Side-chain substitutions in a minibinder for a lipocalin-like protein

The target is a lipocalin-like domain-containing protein from a Flavobacteriales bacterium.

Target sequence: MRYFTFIFLFTTLPFLLLSQNDSTAFDDCEIKKNGIYYAEFDKETNIYIRFHNGDTAVTTSSTNNIRKASKFVHEEFGEEMLMGKYFTNQNNCSLRIKAKNDFGHVKMDGFISNGKLALTVMNMNQNTSKNFVFKFHPVSYIN

Starting binder sequence: MKSEEFEKLYNEVVELIKEGGLEKLIDAMRFILMLNGDDIEANIEYLKEFKKKVIERIERRKRR

Structure prediction before any mutation:
Amino acid sequence: MRYFTFIFLFTTLPFLLLSQNDSTAFDDCEIKKNGIYYAEFDKETNIYIRFHNGDTAVTTSSTNNIRKASKFVHEEFGEEMLMGKYFTNQNNCSLRIKAKNDFGHVKMDGFISNGKLALTVMNMNQNTSKNFVFKFHPVSYIN
Amino acid sequence: MKSEEFEKLYNEVVELIKEGGLEKLIDAMRFILMLNGDDIEANIEYLKEFKKKVIERIERRKRR
Repeated sequence: MRYFTFIFLFTTLPFLLLSQNDSTAFDDCEIKKNGIYYAEFDKETNIYIRFHNGDTAVTTSSTNNIRKASKFVHEEFGEEMLMGKYFTNQNNCSLRIKAKNDFGHVKMDGFISNGKLALTVMNMNQNTSKNFVFKFHPVSYIN
Repeated sequence: MKSEEFEKLYNEVVELIKEGGLEKLIDAMRFILMLNGDDIEANIEYLKEFKKKVIERIERRKRR
């Protein structure tokens, strides 16, 4: 009993300590590409962000729900939405998006945290901004 | 009033977009307007520039 109990307690302590060291794991800074990110602007309107392979991001607002929006928030419709590049820094989980079309230019700055995006969304033409927290919704047909 | 000017201009631009077959642009326009929030003057200025660009886009499509 004494040696067996000691061995179990001893082996569990290193496991718990390894779990506590996850605070340095910026590996959770990955942008998910198999779905769509969304944030509520108001009761009827969401802001959507989709990341494509490479460094392309597409964003717009819509009164459509997530399922409908996931079908048209896509780089092939980027001229009718805001499209551009995104950049991440794995050392501090930072995220920057620059997206535009002929009619508007938006910049987003912030962090990836716990699978969410905490972003300041800025209208570059008017230097106005608002803060949003984007959640991720996976979509089975997006890889 | 500025709010009346905004509403008149907004409705005019929405109708122009619909006539031009560019309906998805309404969502992008609303996104920019929402980011400005209560700044009616910024929104009026944006809509004036937006209208100009929509007219130019519609004219380009007619030439093709």

All structures and binding outcomes here come from computation, and none was measured experimentally.

The starting binder served as the template, the best design so far, against which each candidate was compared. The first candidate carried L35S in the binder's second helix, where L35 lay against the target's V121 and N123 and made a backbone hydrogen bond to T128. With L35S in place, predicted binding fell sharply, and no reliable bound arrangement emerged. Small, polar serine probably could not replace leucine's nonpolar cover over V121.

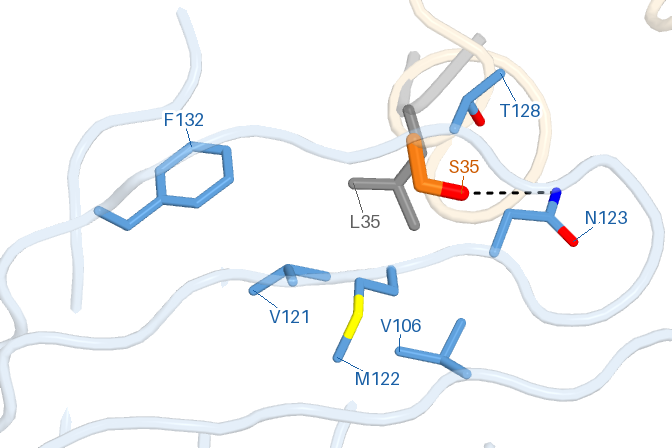
L35S near target V121, N123 and T128, with the old side chain gray, the new one orange and target residues blue. Throughout, dashed lines are the polar contacts of just the one model drawn; the text counts only contacts that most of the models share.

The next candidate combined K24S and N36I. Binder K24 rested on target E80, while N36 hydrogen-bonded to N123 and T128 and touched Q126. According to the prediction, the pair made the binder worse at holding the target. The complex could not be modelled with confidence, so neither substitution could be singled out.

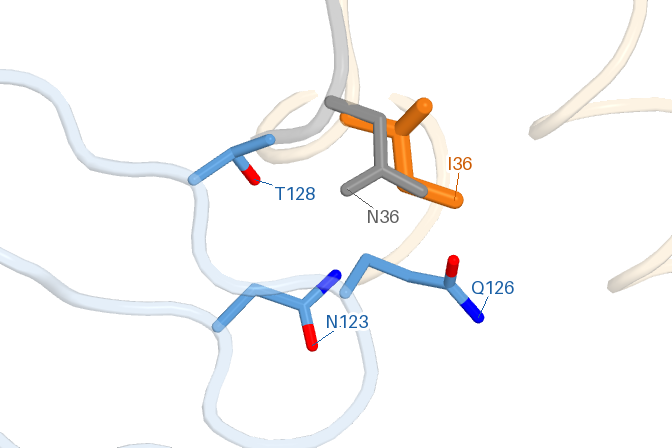
N36I beside target N123, Q126 and T128.

M34F and G37M came together. M34 sat against the target's F41 and T45, and the loop residue G37 only grazed K130. Predicted affinity was compromised. F34 kept F41 but lost T45, M37 found no lasting partner, and binder N36 exchanged its hydrogen bonds to N123 and T128 for one to Q126. The rigid ring may have fitted less well than flexible methionine, or replacing glycine may have strained the loop.

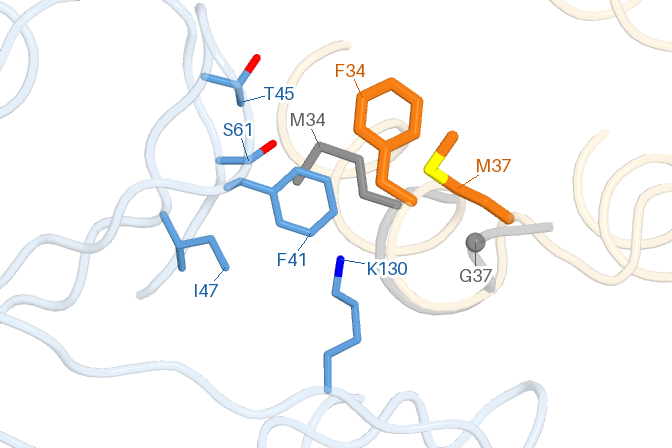
M34F and G37M with target F41, T45 and K130.

A28V enlarged a second-helix residue that scarcely reached the target's T60, E80 and N101. The predicted outcome for engagement of the target was a large improvement. V28 nestled against M81, L82 and F103, so its added methyl groups probably filled a hydrophobic space that alanine left open. Binder N36 and A42 also gained hydrogen bonds to target Q126. This candidate became the template.

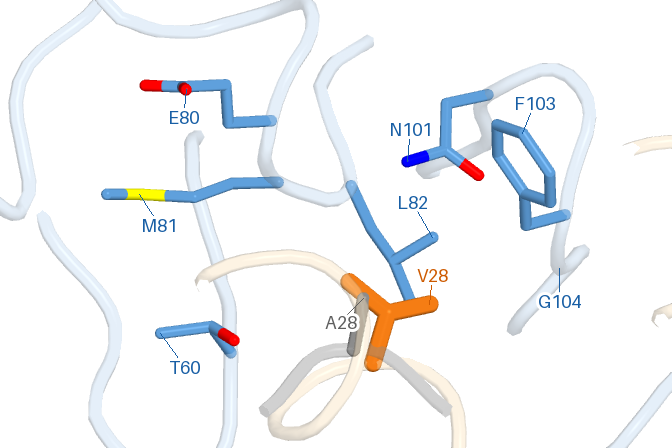
A28V among target T60, M81, L82 and F103.

D27Q, F31N and F50V were then tried at once. D27 lay on target S61 and hydrogen-bonded to it through the backbone, F31 contacted I47, T59, T60, S61, L82 and V121, and F50 in the binder's third helix leaned on F103. With these in place, modelled binding dropped steeply, leaving no dependable placement on the target. Removing two aromatic rings plausibly cost much nonpolar packing, though the individual effects could not be separated.

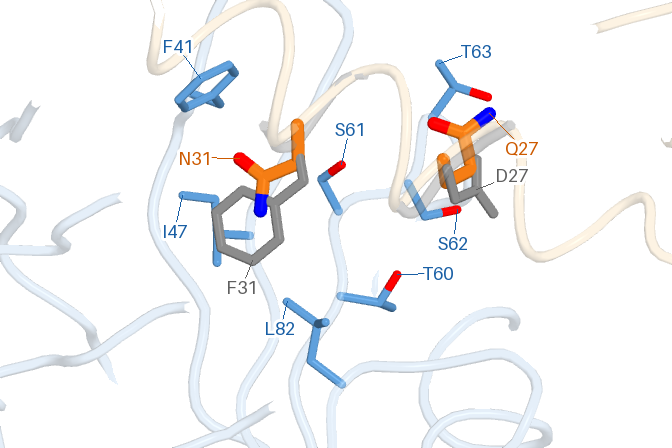
F31N and D27Q near target I47, T60, S61 and L82.

Another candidate paired D27N with N36I. D27 still met target S61, and N36 now hydrogen-bonded to N123, Q126 and T128. The prediction had this binder better at holding the target. N27 kept the backbone bond to S61 and also touched S62, I36 gave up the hydrogen bonds to rest on Q126, and binder K24 reached F77. Shedding a negative charge near the target's acidic E79 and E80 may have helped, but neither substitution was tested alone. Both entered the template.

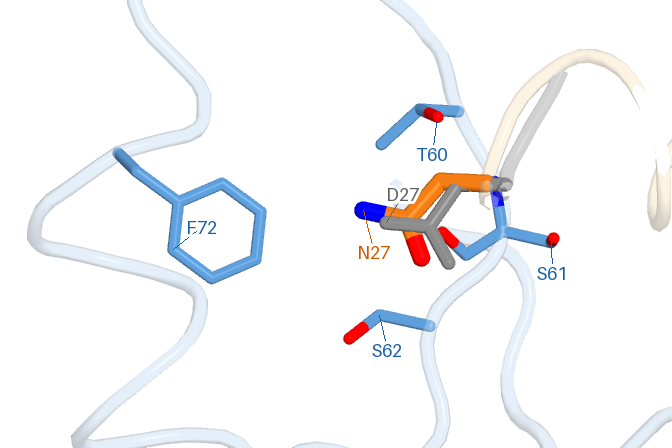
D27N beside target T60, S61, S62 and F72.

F31E replaced the ring that spanned the target's I47, L82, V121 and residues T59 to S61. Predicted affinity was severely compromised, and the binder had no convincing docked position. Burying a carboxylate among nonpolar side chains strips away its water without supplying a partner, which likely explained the loss.

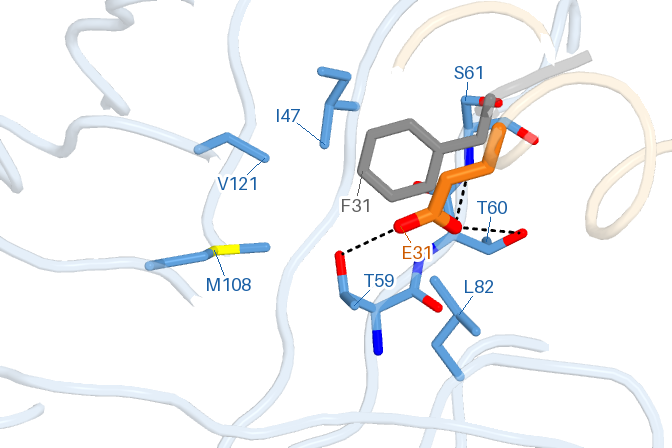
F31E among target I47, T60, L82 and V121.

R30H changed a binder residue that only brushed target S61. The computed outcome for engagement was essentially no change. H30 made the same faint contact, suggesting that this position contributed little, and the template was retained.

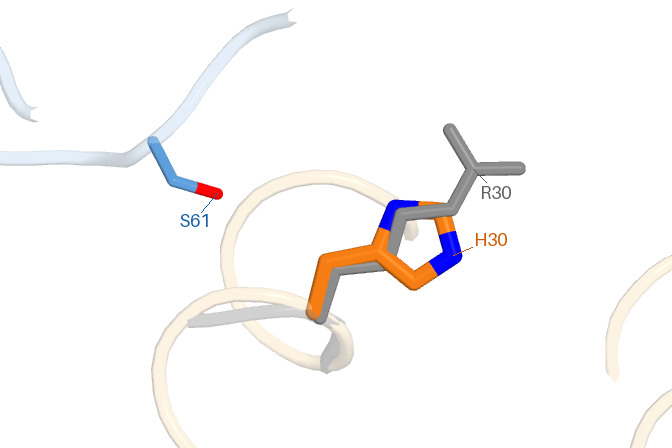
R30H next to target S61.

V28W was combined with F31Q. V28 fitted against the target's M81, L82 and F103, and F31 covered the adjoining patch around I47 and V121. With both in place, predicted binding fell a long way, and no trustworthy complex was obtained. Tryptophan may have been too bulky for the space valine filled, glutamine too polar for its patch, or both.

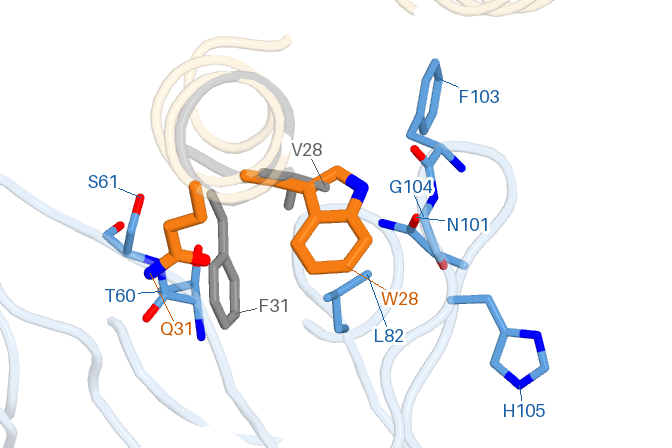
F31Q and V28W, drawn in the template's pose, near target T60, S61, L82 and F103.

V28E, F31L and I32L altered the same two sites along with I32, which touched target G104. According to the prediction, they made the binder much worse at holding the target. E28 hydrogen-bonded to the backbone of L82 but lost F103, L31 lost T59, L82 and V121, and L32 stayed on G104. A charge in the hydrophobic space at position 28 was a plausible cause, although the smaller side chain at 31 remained a suspect.

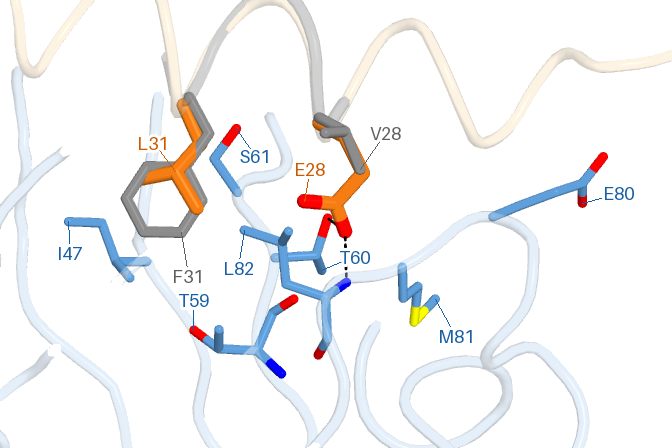
F31L and V28E with target I47, T60, M81 and L82.

L35Y and I36T replaced the leucine on the target's V121 and N123 and the isoleucine on Q126. Modelled affinity was heavily compromised. Y35 nevertheless kept leucine's partners and added F41, K130 and F132, while T36 hardly met Q126. The contacts did not readily explain the loss, and showed that touching more of the target need not mean a better fit.

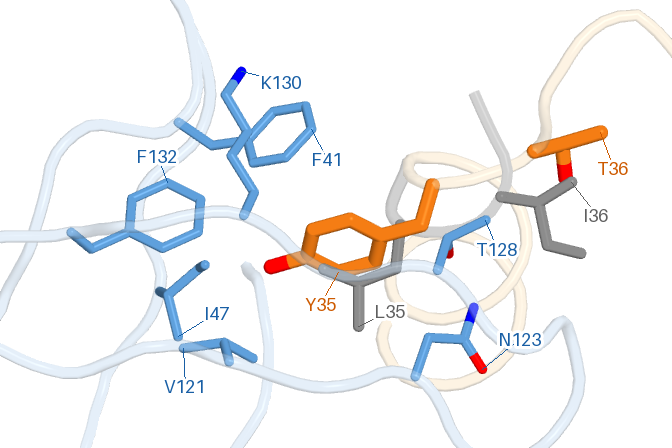
L35Y and I36T near target F41, V121, N123, K130 and F132.

I36A shortened the side chain resting on target Q126. The predicted outcome for engagement was no appreciable change. A36 only skimmed N123, Q126 and T128, while binder I32 gained a backbone hydrogen bond to N123 and L35 reached F132. Bulk at position 36 therefore seemed dispensable, which made L35Y the likelier culprit in the previous candidate. The template kept I36.

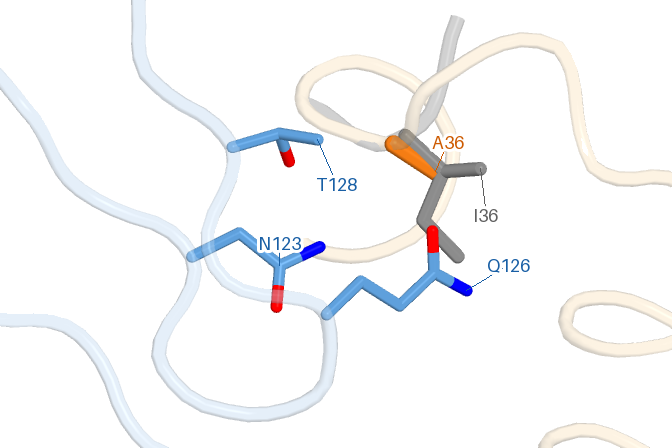
I36A beside target N123, Q126 and T128.

F31L was next tried alone, at the ring covering the target's I47, T59 to S61, L82 and V121. With F31L in place, computed binding stayed about level, although L31 retained only I47 and T60. Set beside the glutamate result, this suggested that nonpolar character mattered more than aromaticity. It also pointed toward V28E in the earlier triple substitution, though I32L was never isolated. F31 stayed in the template.

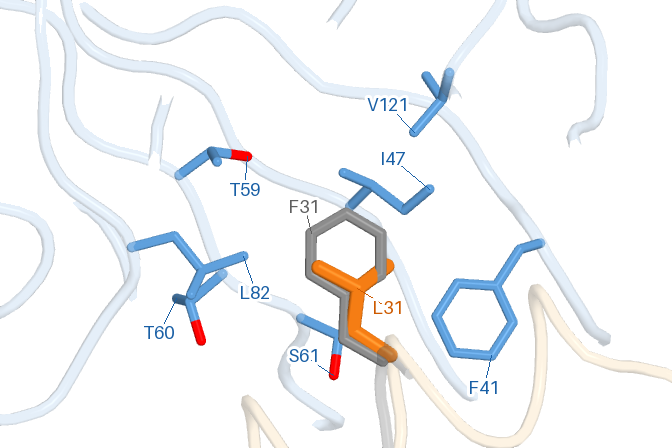
F31L among target I47, T60, L82 and V121.

M34I, I36P and R57K formed the following candidate. M34 contacted the target's F41 and T45, I36 contacted Q126, and R57 in the third helix lay on F103 and made a salt bridge to D102. The prediction left this binder far worse at holding the target. I34 lost T45, P36 made only glancing contacts, and K57 stayed on F103 but moved its salt bridge to E79. Proline lacks the amide hydrogen that helical bonding uses and may have distorted the end of the second helix, though M34I could also have contributed.

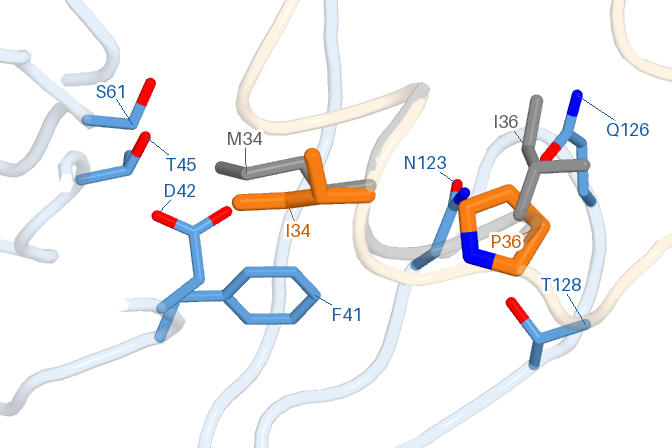
M34I and I36P near target F41, T45, Q126 and T128.

L22R placed a positive charge at a binder loop residue that lay just within reach of target E80. Predicted affinity was essentially unaltered. R22 did pack against E80 and form a salt bridge, but exposed ion pairs compete with water and often yield little. The substitution was not kept.

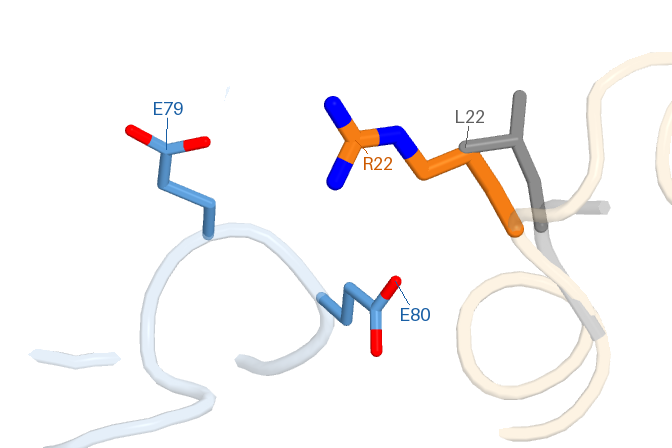
L22R beside target E79 and E80.

L16I, K24L and R57K were introduced together. L16 in the first helix had no persistent target contact, K24 lay against F72, F77 and E80 with a salt bridge to E80, and R57 met D102 and F103. The predicted outcome for engagement was an improvement. I16 remained off the interface, L24 kept lysine's neighbors without the salt bridge, and K57 paired with E79 while staying on F103. Leucine may have suited the aromatic F72 and F77 better than lysine did, but the gain belonged to the set. All three were carried forward.

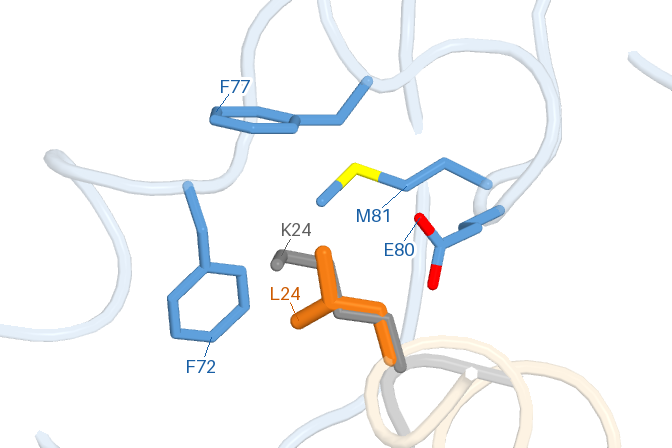
K24L with target F72, F77, E80 and M81.

That candidate was the best overall. It differed from the start by L16I, K24L, D27N, A28V, N36I and R57K, had a confidently modelled interface, and was predicted to bind far better.

Final binder sequence: MKSEEFEKLYNEVVEIIKEGGLELLINVMRFILMLIGDDIEANIEYLKEFKKKVIEKIERRKRR

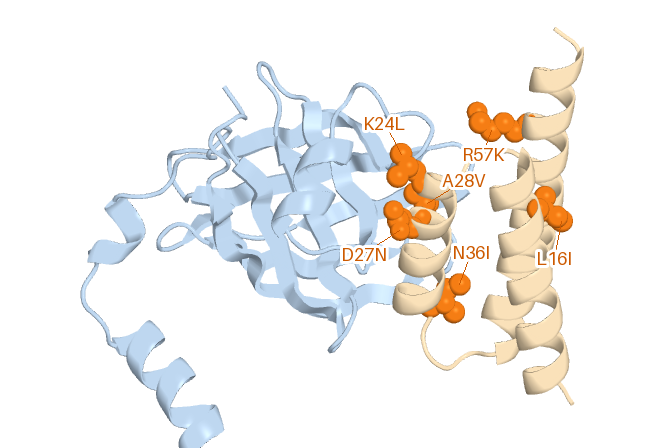
The final complex, with the target pale blue, the binder pale orange and the side chains that differ from the start as orange spheres.

Overall, the predictions favored well-fitted nonpolar side chains along the binder's second helix. The clearest preferences were valine at 28 against the target's M81, L82 and F103, phenylalanine or leucine at 31 over I47 and T60, and leucine at 35 on V121 and N123. Support from combined substitutions extended to leucine at 24 by F72 and F77, neutral asparagine at 27 by S61, and methionine at 34 across F41 and T45. In the third helix, Y46, F50, K53, V54 and K57 gathered around target F103, with a basic residue at 57 pairing with a nearby acid, although none was tested alone.

Binder positions 22, 30 and 36 tolerated some change, and an added salt bridge at the edge brought no predicted benefit. The predictions argued most directly against charge at 31 and a small polar residue at 35. Less certainly, because they came in combinations, they disfavored neutral polar residues at 31, charge or great bulk at 28, tyrosine at 35 and proline at 36.